# Replacements at a Nanobody–Phage Tail Protein Interface

The target is a phage tail protein from Desulfovibrionaceae, possibly a single domain of it: MKRYFSPETKSFYIEGVGSIPADAVPVTLEQHIEMQSAKENGKIIQSDENGKPVAVEPPPEPEPEPPTYEELRQTAILEKWPMAAQLEALTEAAEDPARPEKMNQLLADVQEVKAKYPKPEGE

The starting nanobody, numbered sequentially rather than by an antibody scheme: QVQLQESGGGLVQPGGSLRLSCAASGSSISDAIVGWYRQAPGKQREPVAISLPFGILLYAEPVKGRFTISRDNAQNKVYLQMNSLKPEDTAVYYCWLVGLDTRPSSWGQGTQVTVSS

Computed backbone of the complex, before any changes:
């Protein structure tokens, strides 16, 4: 079977299996197998200056994005006030007579968390 | 003084849906705890669905998966979408708001929800 490599898509194509891009160039079975093996070993397939496939080391994996201020706020308040504790505070605040002390502390802690993780300027 | 006005209650058959709305005036809901409590005859008020700061949503166990709270901070409104209603959901539903500047908490007048054949 004839095989092709597209420099634009950086992919291999086989004659008779779907469309072959107009920029695709012929490659041997050995080249295709070599590139597949390199890809399975963690390399990425690029195109060289002549439009031929080449296996290169991938760029370093980007570091994870830091948490947003919103995520930091949510994590911080849930550490102090797990969901069950927040529900208890709200239930007590609705009693007759009301027991609002935990709810009042929850509200104060919300303001403290906002101050610790302020909204970035311009958002 | 914070004012809360509920609407959207009524009589509905089991399996039906209602959407409650609460318009707040006199204070912003942005940093407040806002939500819905309910009181059935002879029972204490209980939390139903509460929107807490930082995107935290609390639902009472009997309503999980059936009720959805949402808020619109720009319009200063809170909503409760109630689906798959059951006779056990029959109660007066109260909008509720509390923030540092609105303590003690503020209650609306309530809207009746009745689920009956």
């Amino acid at each position: 079977m004839k095989r092709y490599f597209s420099p634009e898509t950086k992919s291999f194509y086989i004659e008779g299996v779907g469309s072959i891009p107009a920029d695709a160039v012929p490659v041997t079975l050995e080249q295709h197998i070599e590139m597949q093996s390199a890809k399975e070993n963690g390399k990425i397939i690029q195109s060289d200056e002549n439009g031929k496939p080449v296996a290169v080391e991938p760029p370093p994996e980007p570091e994870p994005e830091p948490p947003t201020y919103e995520e930091l706020r949510q994590t911080a308040i849930l550490e102090k006030w797990p969901m069950a504790a927040q529900l208890e505070a709200l239930t007590e605040a609705a009693e007759d007579p009301a027991r609002p002390e935990k709810m009042n502390q929850l509200l104060a802690d919300v303001q403290e968390v906002k101050a610790k993780y302020p909204k970035p300027e311009g958002e | 003084q914070v004012q809360l006005q509920e609407s959207g209650g009524g009589l509905v058959q089991p399996g039906g849906s209602l959407r409650l709305s609460c318009a707040a005036s006199g204070s912003s809901i942005s940093d407040a705890i806002v939500g819905w409590y309910r009181q059935a005859p002879g029972k204490q008020r209980e939390p139903v669905a509460i929107s807490l700061p930082f995107g935290i949503l609390l639902y009472a166990e009997p309503v999980k998966g059936r009720f959805t709270i949402s808020r619109d901070n720009a319009q200063n409104k809170v909503y409760l979408q109630m689906n798959s209603l059951k006779p056990e959901d029959t109660a007066v539903y109260y909008c509720w708001l509390v923030g540092l500047d609105t303590r003690p908490s503020s209650w609306g007048q309530g809207t009746q929800v009745t689920v009956s054949s």

All structures and outcomes here are computed predictions, not laboratory measurements.

## The three binding loops

Predicted binding deteriorates sharply after D31Y, I33T, F54E and V98Y. The binder's F54 in CDR2 had nestled among target R73, Q74, I77, V110, V113 and K114, whereas glutamate reaches only K114, forming a salt bridge. In CDR1, position 31 loses its own bridge to that lysine, and T33 moves from target L107 to M103. Y98 in CDR3 adds a hydrogen bond to target N104, but the pose shifts. Losing the phenyl ring is a plausible, unisolated cause.

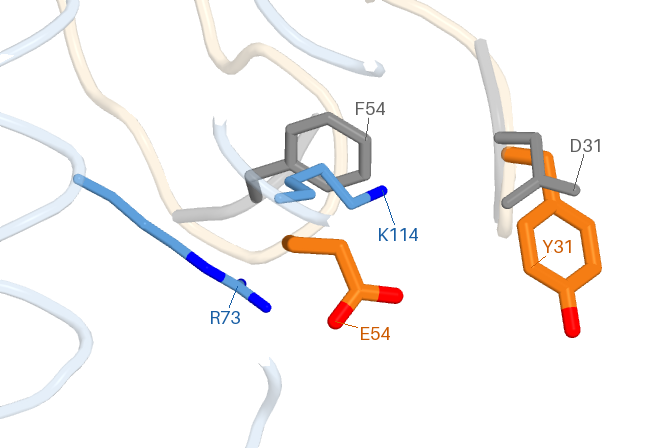
F54E and D31Y appear near target R73 and K114, with the old binder overlaid on the new pose, old side chains gray, new ones orange and target residues blue. The close-ups each come from a single predicted structure, whose polar contacts are dashed; the discussion ignores those that don't recur across predictions.

With the starting design as the baseline, D31N leaves predicted affinity about level. The salt bridge to target K114 becomes a hydrogen bond, suggesting that the charge is dispensable. D31 stays.

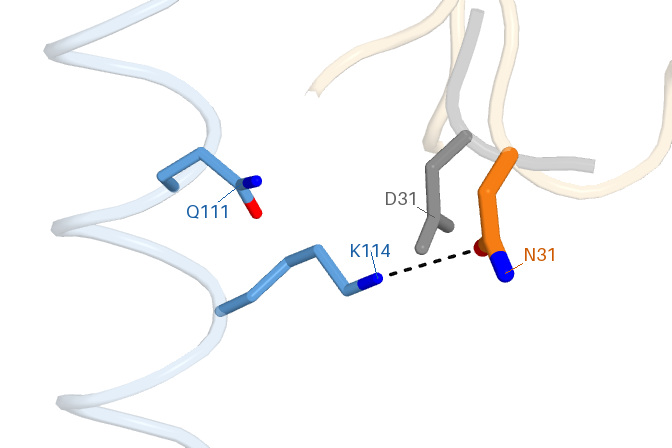
D31N is shown with target Q111 and K114.

The I56F mutant should bind much as the best design so far does. This CDR2 isoleucine touches target Q74, L78 and M83, and the larger ring adds I77. Neighboring L52 and F54 give up some contacts, perhaps cancelling the gain, and I56 is kept.

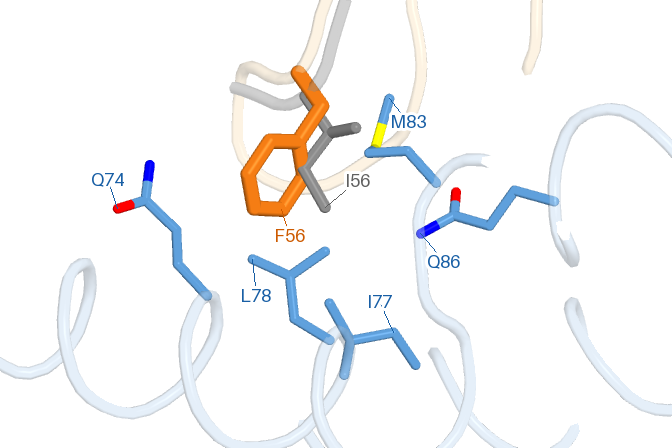
I56F is shown with target Q74, I77, L78, M83 and Q86.

L100H yields a binder predicted to be equivalent. Histidine rests against target Q111 as leucine did, so this CDR3 position seems to tolerate some polarity. The replacement is not adopted.

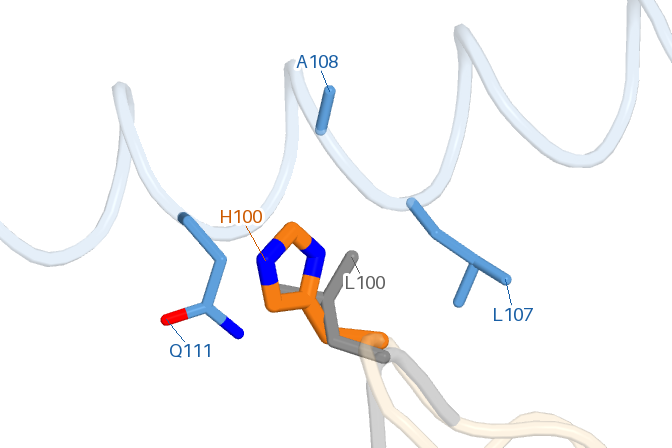
L100H is shown with target L107, A108 and Q111.

When I33D is introduced, modelled binding declines. Isoleucine lay against target L107, which aspartate only grazes, and a carboxylate is probably a poor neighbor for that nonpolar surface. The D31 salt bridge also disappears, along with the contacts between framework Y37 and target L90.

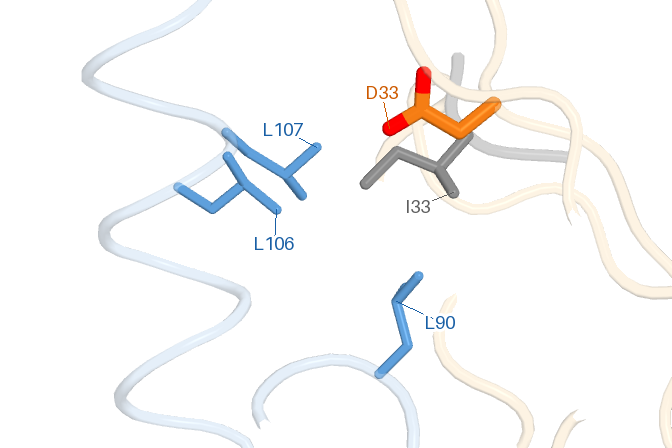
I33D is shown with target L90, L106 and L107.

For D31E, F54L, W96G and R103G together, predicted binding is down. E31 preserves the salt bridge, but L54 fills less of the phenylalanine's site, missing target V113. The CDR3 glycines abandon the packing of W96 on target L90 and M103, and of R103 on target L107. The combined loss of side-chain bulk probably matters.

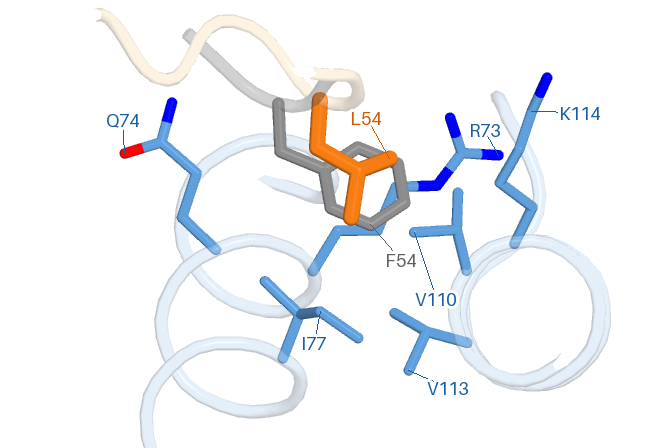
F54L is shown with target R73, Q74, I77, V110, V113 and K114.

Computed binding improves after R103Y, making this mutant the best design so far. Arginine lay on target L107, while tyrosine settles against N104. Elsewhere, the binder's P47 and L58 reach target L90, and its L100 reaches V110. A neutral, rigid ring may seat the binder better than a flexible, charged chain.

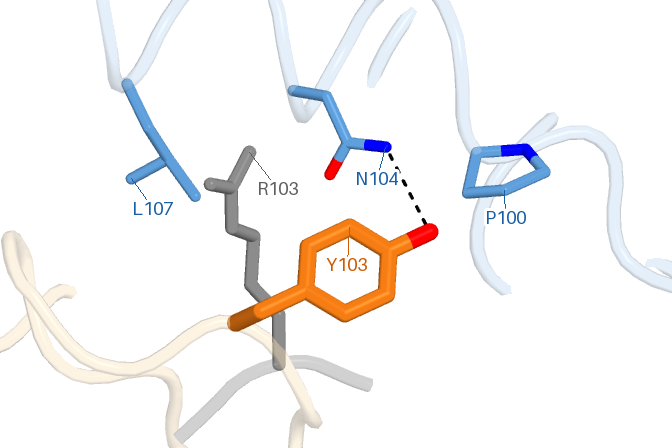
R103Y is shown with target P100, N104 and L107.

## CDR2 and its neighbors

Against this new baseline, L52I, F54P, I56T and L58V greatly lower predicted affinity. The original residues formed a hydrophobic strip running from target R73 to L90. Proline removes the ring and threonine adds polarity, either of which could disrupt it, but no reliable pose emerges to show what happens.

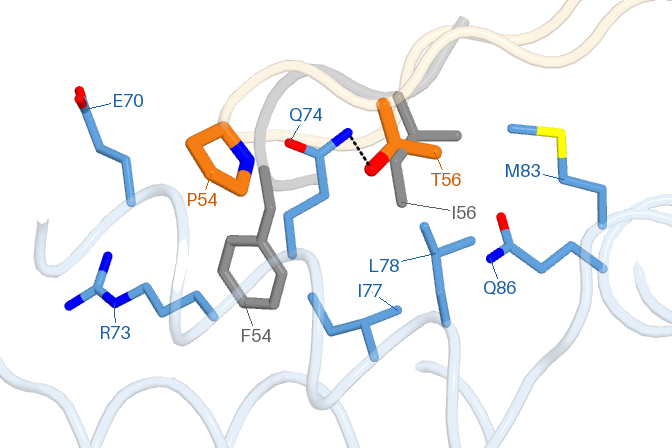
F54P and I56T are shown with target E70, R73, Q74, I77, L78, M83 and Q86.

The F54Y mutant should bind less avidly than the best design so far. Tyrosine retains target I77, V110 and the backbone hydrogen bond to Q74, and gains a hydrogen bond to Q86. However, it leaves R73, V113 and K114. Satisfying the added hydroxyl apparently draws the ring out of its best packing.

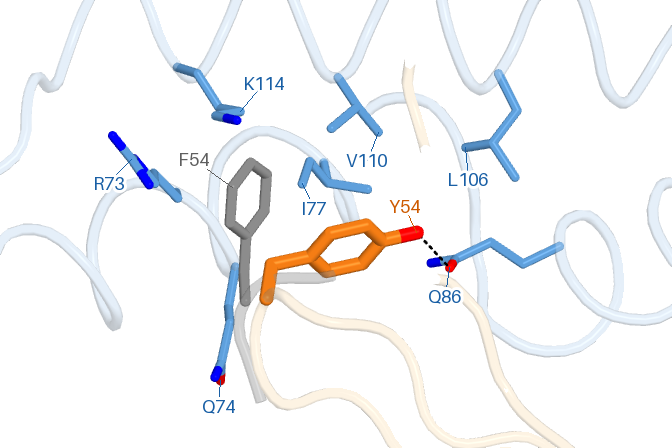
F54Y is shown with target R73, Q74, I77, Q86, L106, V110 and K114.

L100I yields a binder of comparable predicted strength. Leucine now packs against target V110, whereas isoleucine merely brushes L107 and Q111. The binder's V98 regains contact with target M103, possibly compensating. Leucine stays.

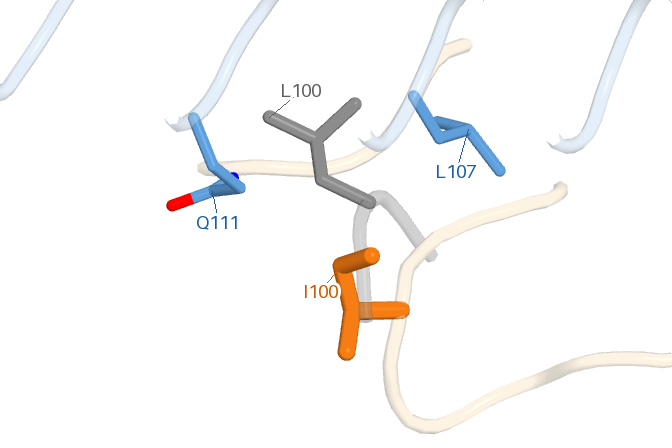
L100I is shown with target L107 and Q111, the old binder overlaid on the new pose.

When F54Y, G55Y, L100I and Y103D are introduced, expected binding declines steeply. The model cannot place this mutant confidently. It combines the unfavorable tyrosine at 54 with a bulky residue where G55 skimmed target Q74, and removes the helpful ring beside target N104. Their separate costs are unknown.

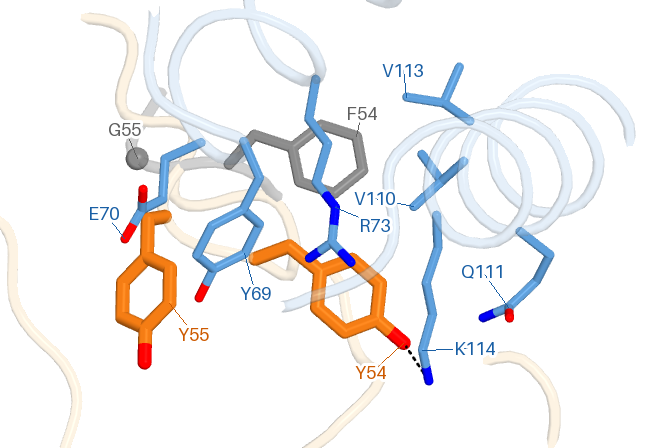
F54Y and G55Y are shown with target Y69, E70, R73, V110, Q111, V113 and K114.

The prediction for L58I is that binding is down. Both isomers touch target M83, Q86 and L87, but only leucine reaches L90. The binder's Y37 and P47 also stop packing on L90, although I33 starts. Branching nearer the backbone seems to fit this patch less well, despite equal size.

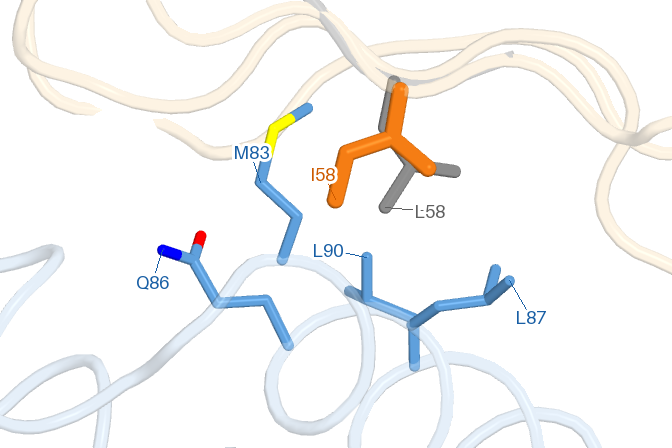
L58I is shown with target M83, Q86, L87 and L90.

Modelled binding deteriorates severely after D31Y, L52G, G55S and L58R. The leucines had covered target Q86 and L90, with L58 also on M83 and L87. Removing one side chain and charging the other would suit this largely nonpolar surface poorly, though without a dependable pose that remains an inference.

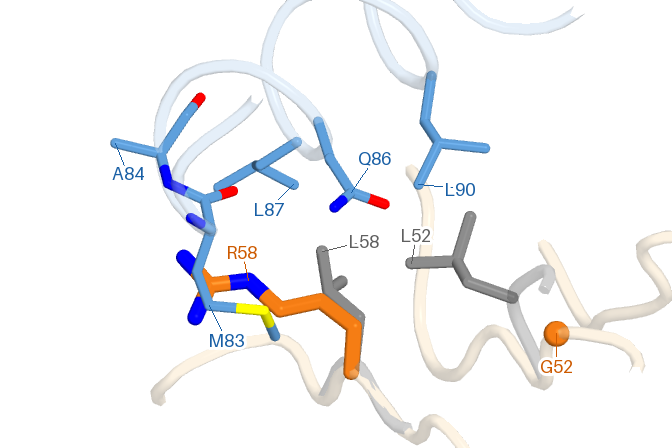
L58R and L52G are shown with target M83, A84, Q86, L87 and L90, the mutant overlaid on the earlier design's pose.

Relative to the best design so far, L52F greatly lowers computed affinity. Phenylalanine keeps leucine's contacts with target Q86 and L90 and adds L106, while the binder's P47 loses L90. These changes hardly explain so large a drop; the ring may be too bulky.

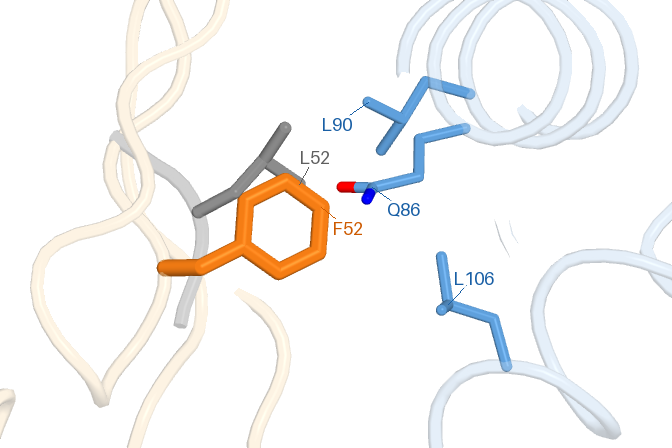
L52F is shown with target Q86, L90 and L106.

The mutant carrying I50V, P53W, L58Y and Y103N should bind less avidly. W53 extends proline's contact with target V110 to L106 and L107. However, the shorter V50 withdraws from target L90, Y58 loses Q86 and L90, and N103 has no lasting partner. Framework Y37 also lets go of L90, so the scattered losses appear to outweigh the gains.

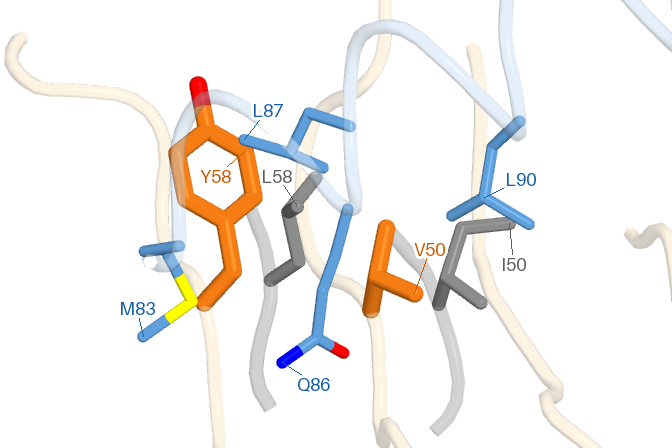
L58Y and I50V are shown with target M83, Q86, L87 and L90.

I33T, L52Y, F54Y and W96I yield a far looser binder in the prediction. The pose changes: Y54 lies by target Q111 and K114, Y52 bonds to Q86 and spreads over L106, L107 and V110, and T33 trades L107 for L90 and M103. I96 loses tryptophan's contacts. The new interactions apparently cannot replace the original fit.

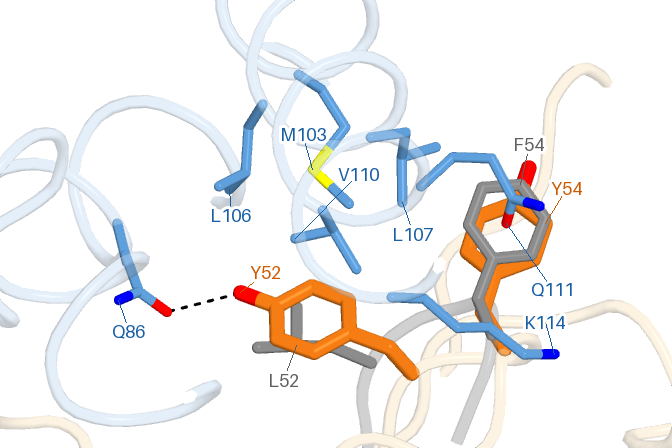
F54Y and L52Y are shown with target Q86, M103, L106, L107, V110, Q111 and K114, the old binder overlaid on the new pose.

When L57S is introduced, predicted binding falls sharply. Both residues only graze target M83, so direct contact does not explain the result. The binder's Y37 and L58 lose their packing on target L90, hinting that L57 supports CDR2 from within the nanobody.

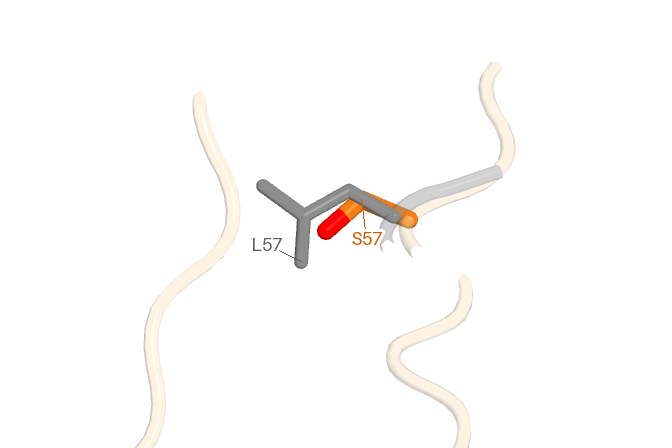
L57S is shown with no target residue near enough to draw.

## Where CDR2 and CDR3 meet the helices

For L52Q, L100I, P104E and S105Q, predicted binding is up, and this mutant becomes the best design so far. Q52 exchanges leucine's packing for a hydrogen bond to target Q86. I100 touches target L107 and V110, and its backbone bonds to Q111. Unlike serine, Q105 reaches the target, bonding to the backbone of A93 and resting on M103. E104, like the proline before it, makes no sustained contact. The new hydrogen bonds may explain the gain, but no replacement can take sole credit, and L100I alone was neutral.

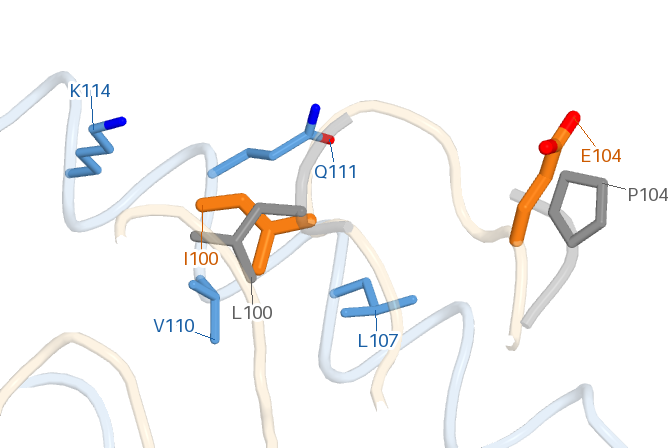
L100I and P104E are shown with target L107, V110, Q111 and K114.

Computed binding deteriorates markedly after Q52Y, L58T, W96M and Q105I. Y52 still bonds to target Q86, and T58 swaps packing on Q86 for a hydrogen bond. M96 loses tryptophan's hold on target L90, while I105 cannot donate glutamine's bond to the A93 backbone. The binder's Y103 also separates from target Q111. Bonding to Q86 seems insufficient to offset these losses.

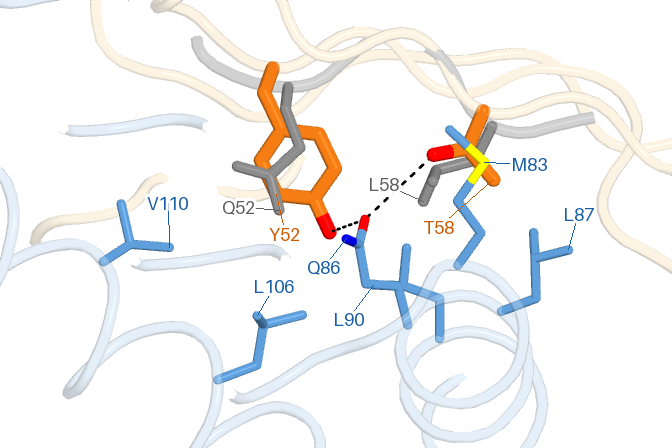
L58T and Q52Y are shown with target M83, Q86, L87, L90, L106 and V110.

## What the target asks of a binder

The best design overall carries L52Q, L100I, R103Y, P104E and S105Q. It has a confidently modelled interface and is predicted to bind far better than the start: QVQLQESGGGLVQPGGSLRLSCAASGSSISDAIVGWYRQAPGKQREPVAISQPFGILLYAEPVKGRFTISRDNAQNKVYLQMNSLKPEDTAVYYCWLVGIDTYEQSWGQGTQVTVSS

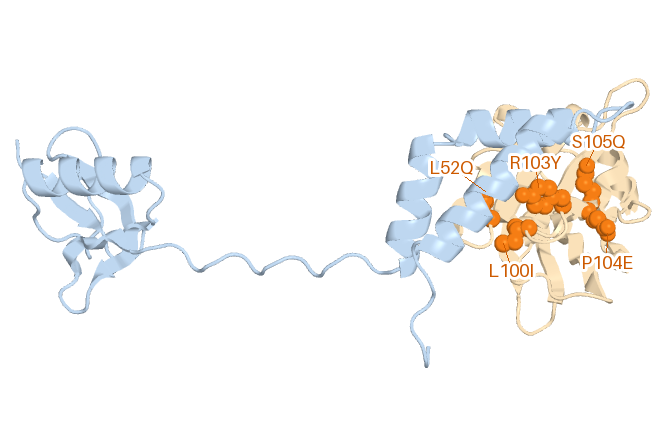
The final complex shows the target in pale blue and the binder in pale orange, with side chains that differ from the start as orange spheres.

The predictions favor a close hydrophobic fit across the target's helices. The binder's F54 appears to be an anchor among target R73, V110, V113 and K114, and every mutant replacing it fares worse. Position 58 prefers leucine against target M83 and L87, while 33 suits a nonpolar side chain beside target L107. The binder's Y37, I50 and W96 surround target L90, and L57 is worth preserving despite its slight contact.

Around this core, the predictions favor tyrosine at binder position 103, which finally packs on target N104, L107 and Q111 and hydrogen-bonds to Q111 and the A108 backbone. Glutamines at 52 and 105, facing target Q86 and A93, are favored as part of a group. Binder positions 31, 56 and 100 tolerate some variation. The changes to avoid are aromatic rings at 52, a hydroxyl on the ring at 54, charge on the nonpolar patches, and smaller side chains that uncover target L90.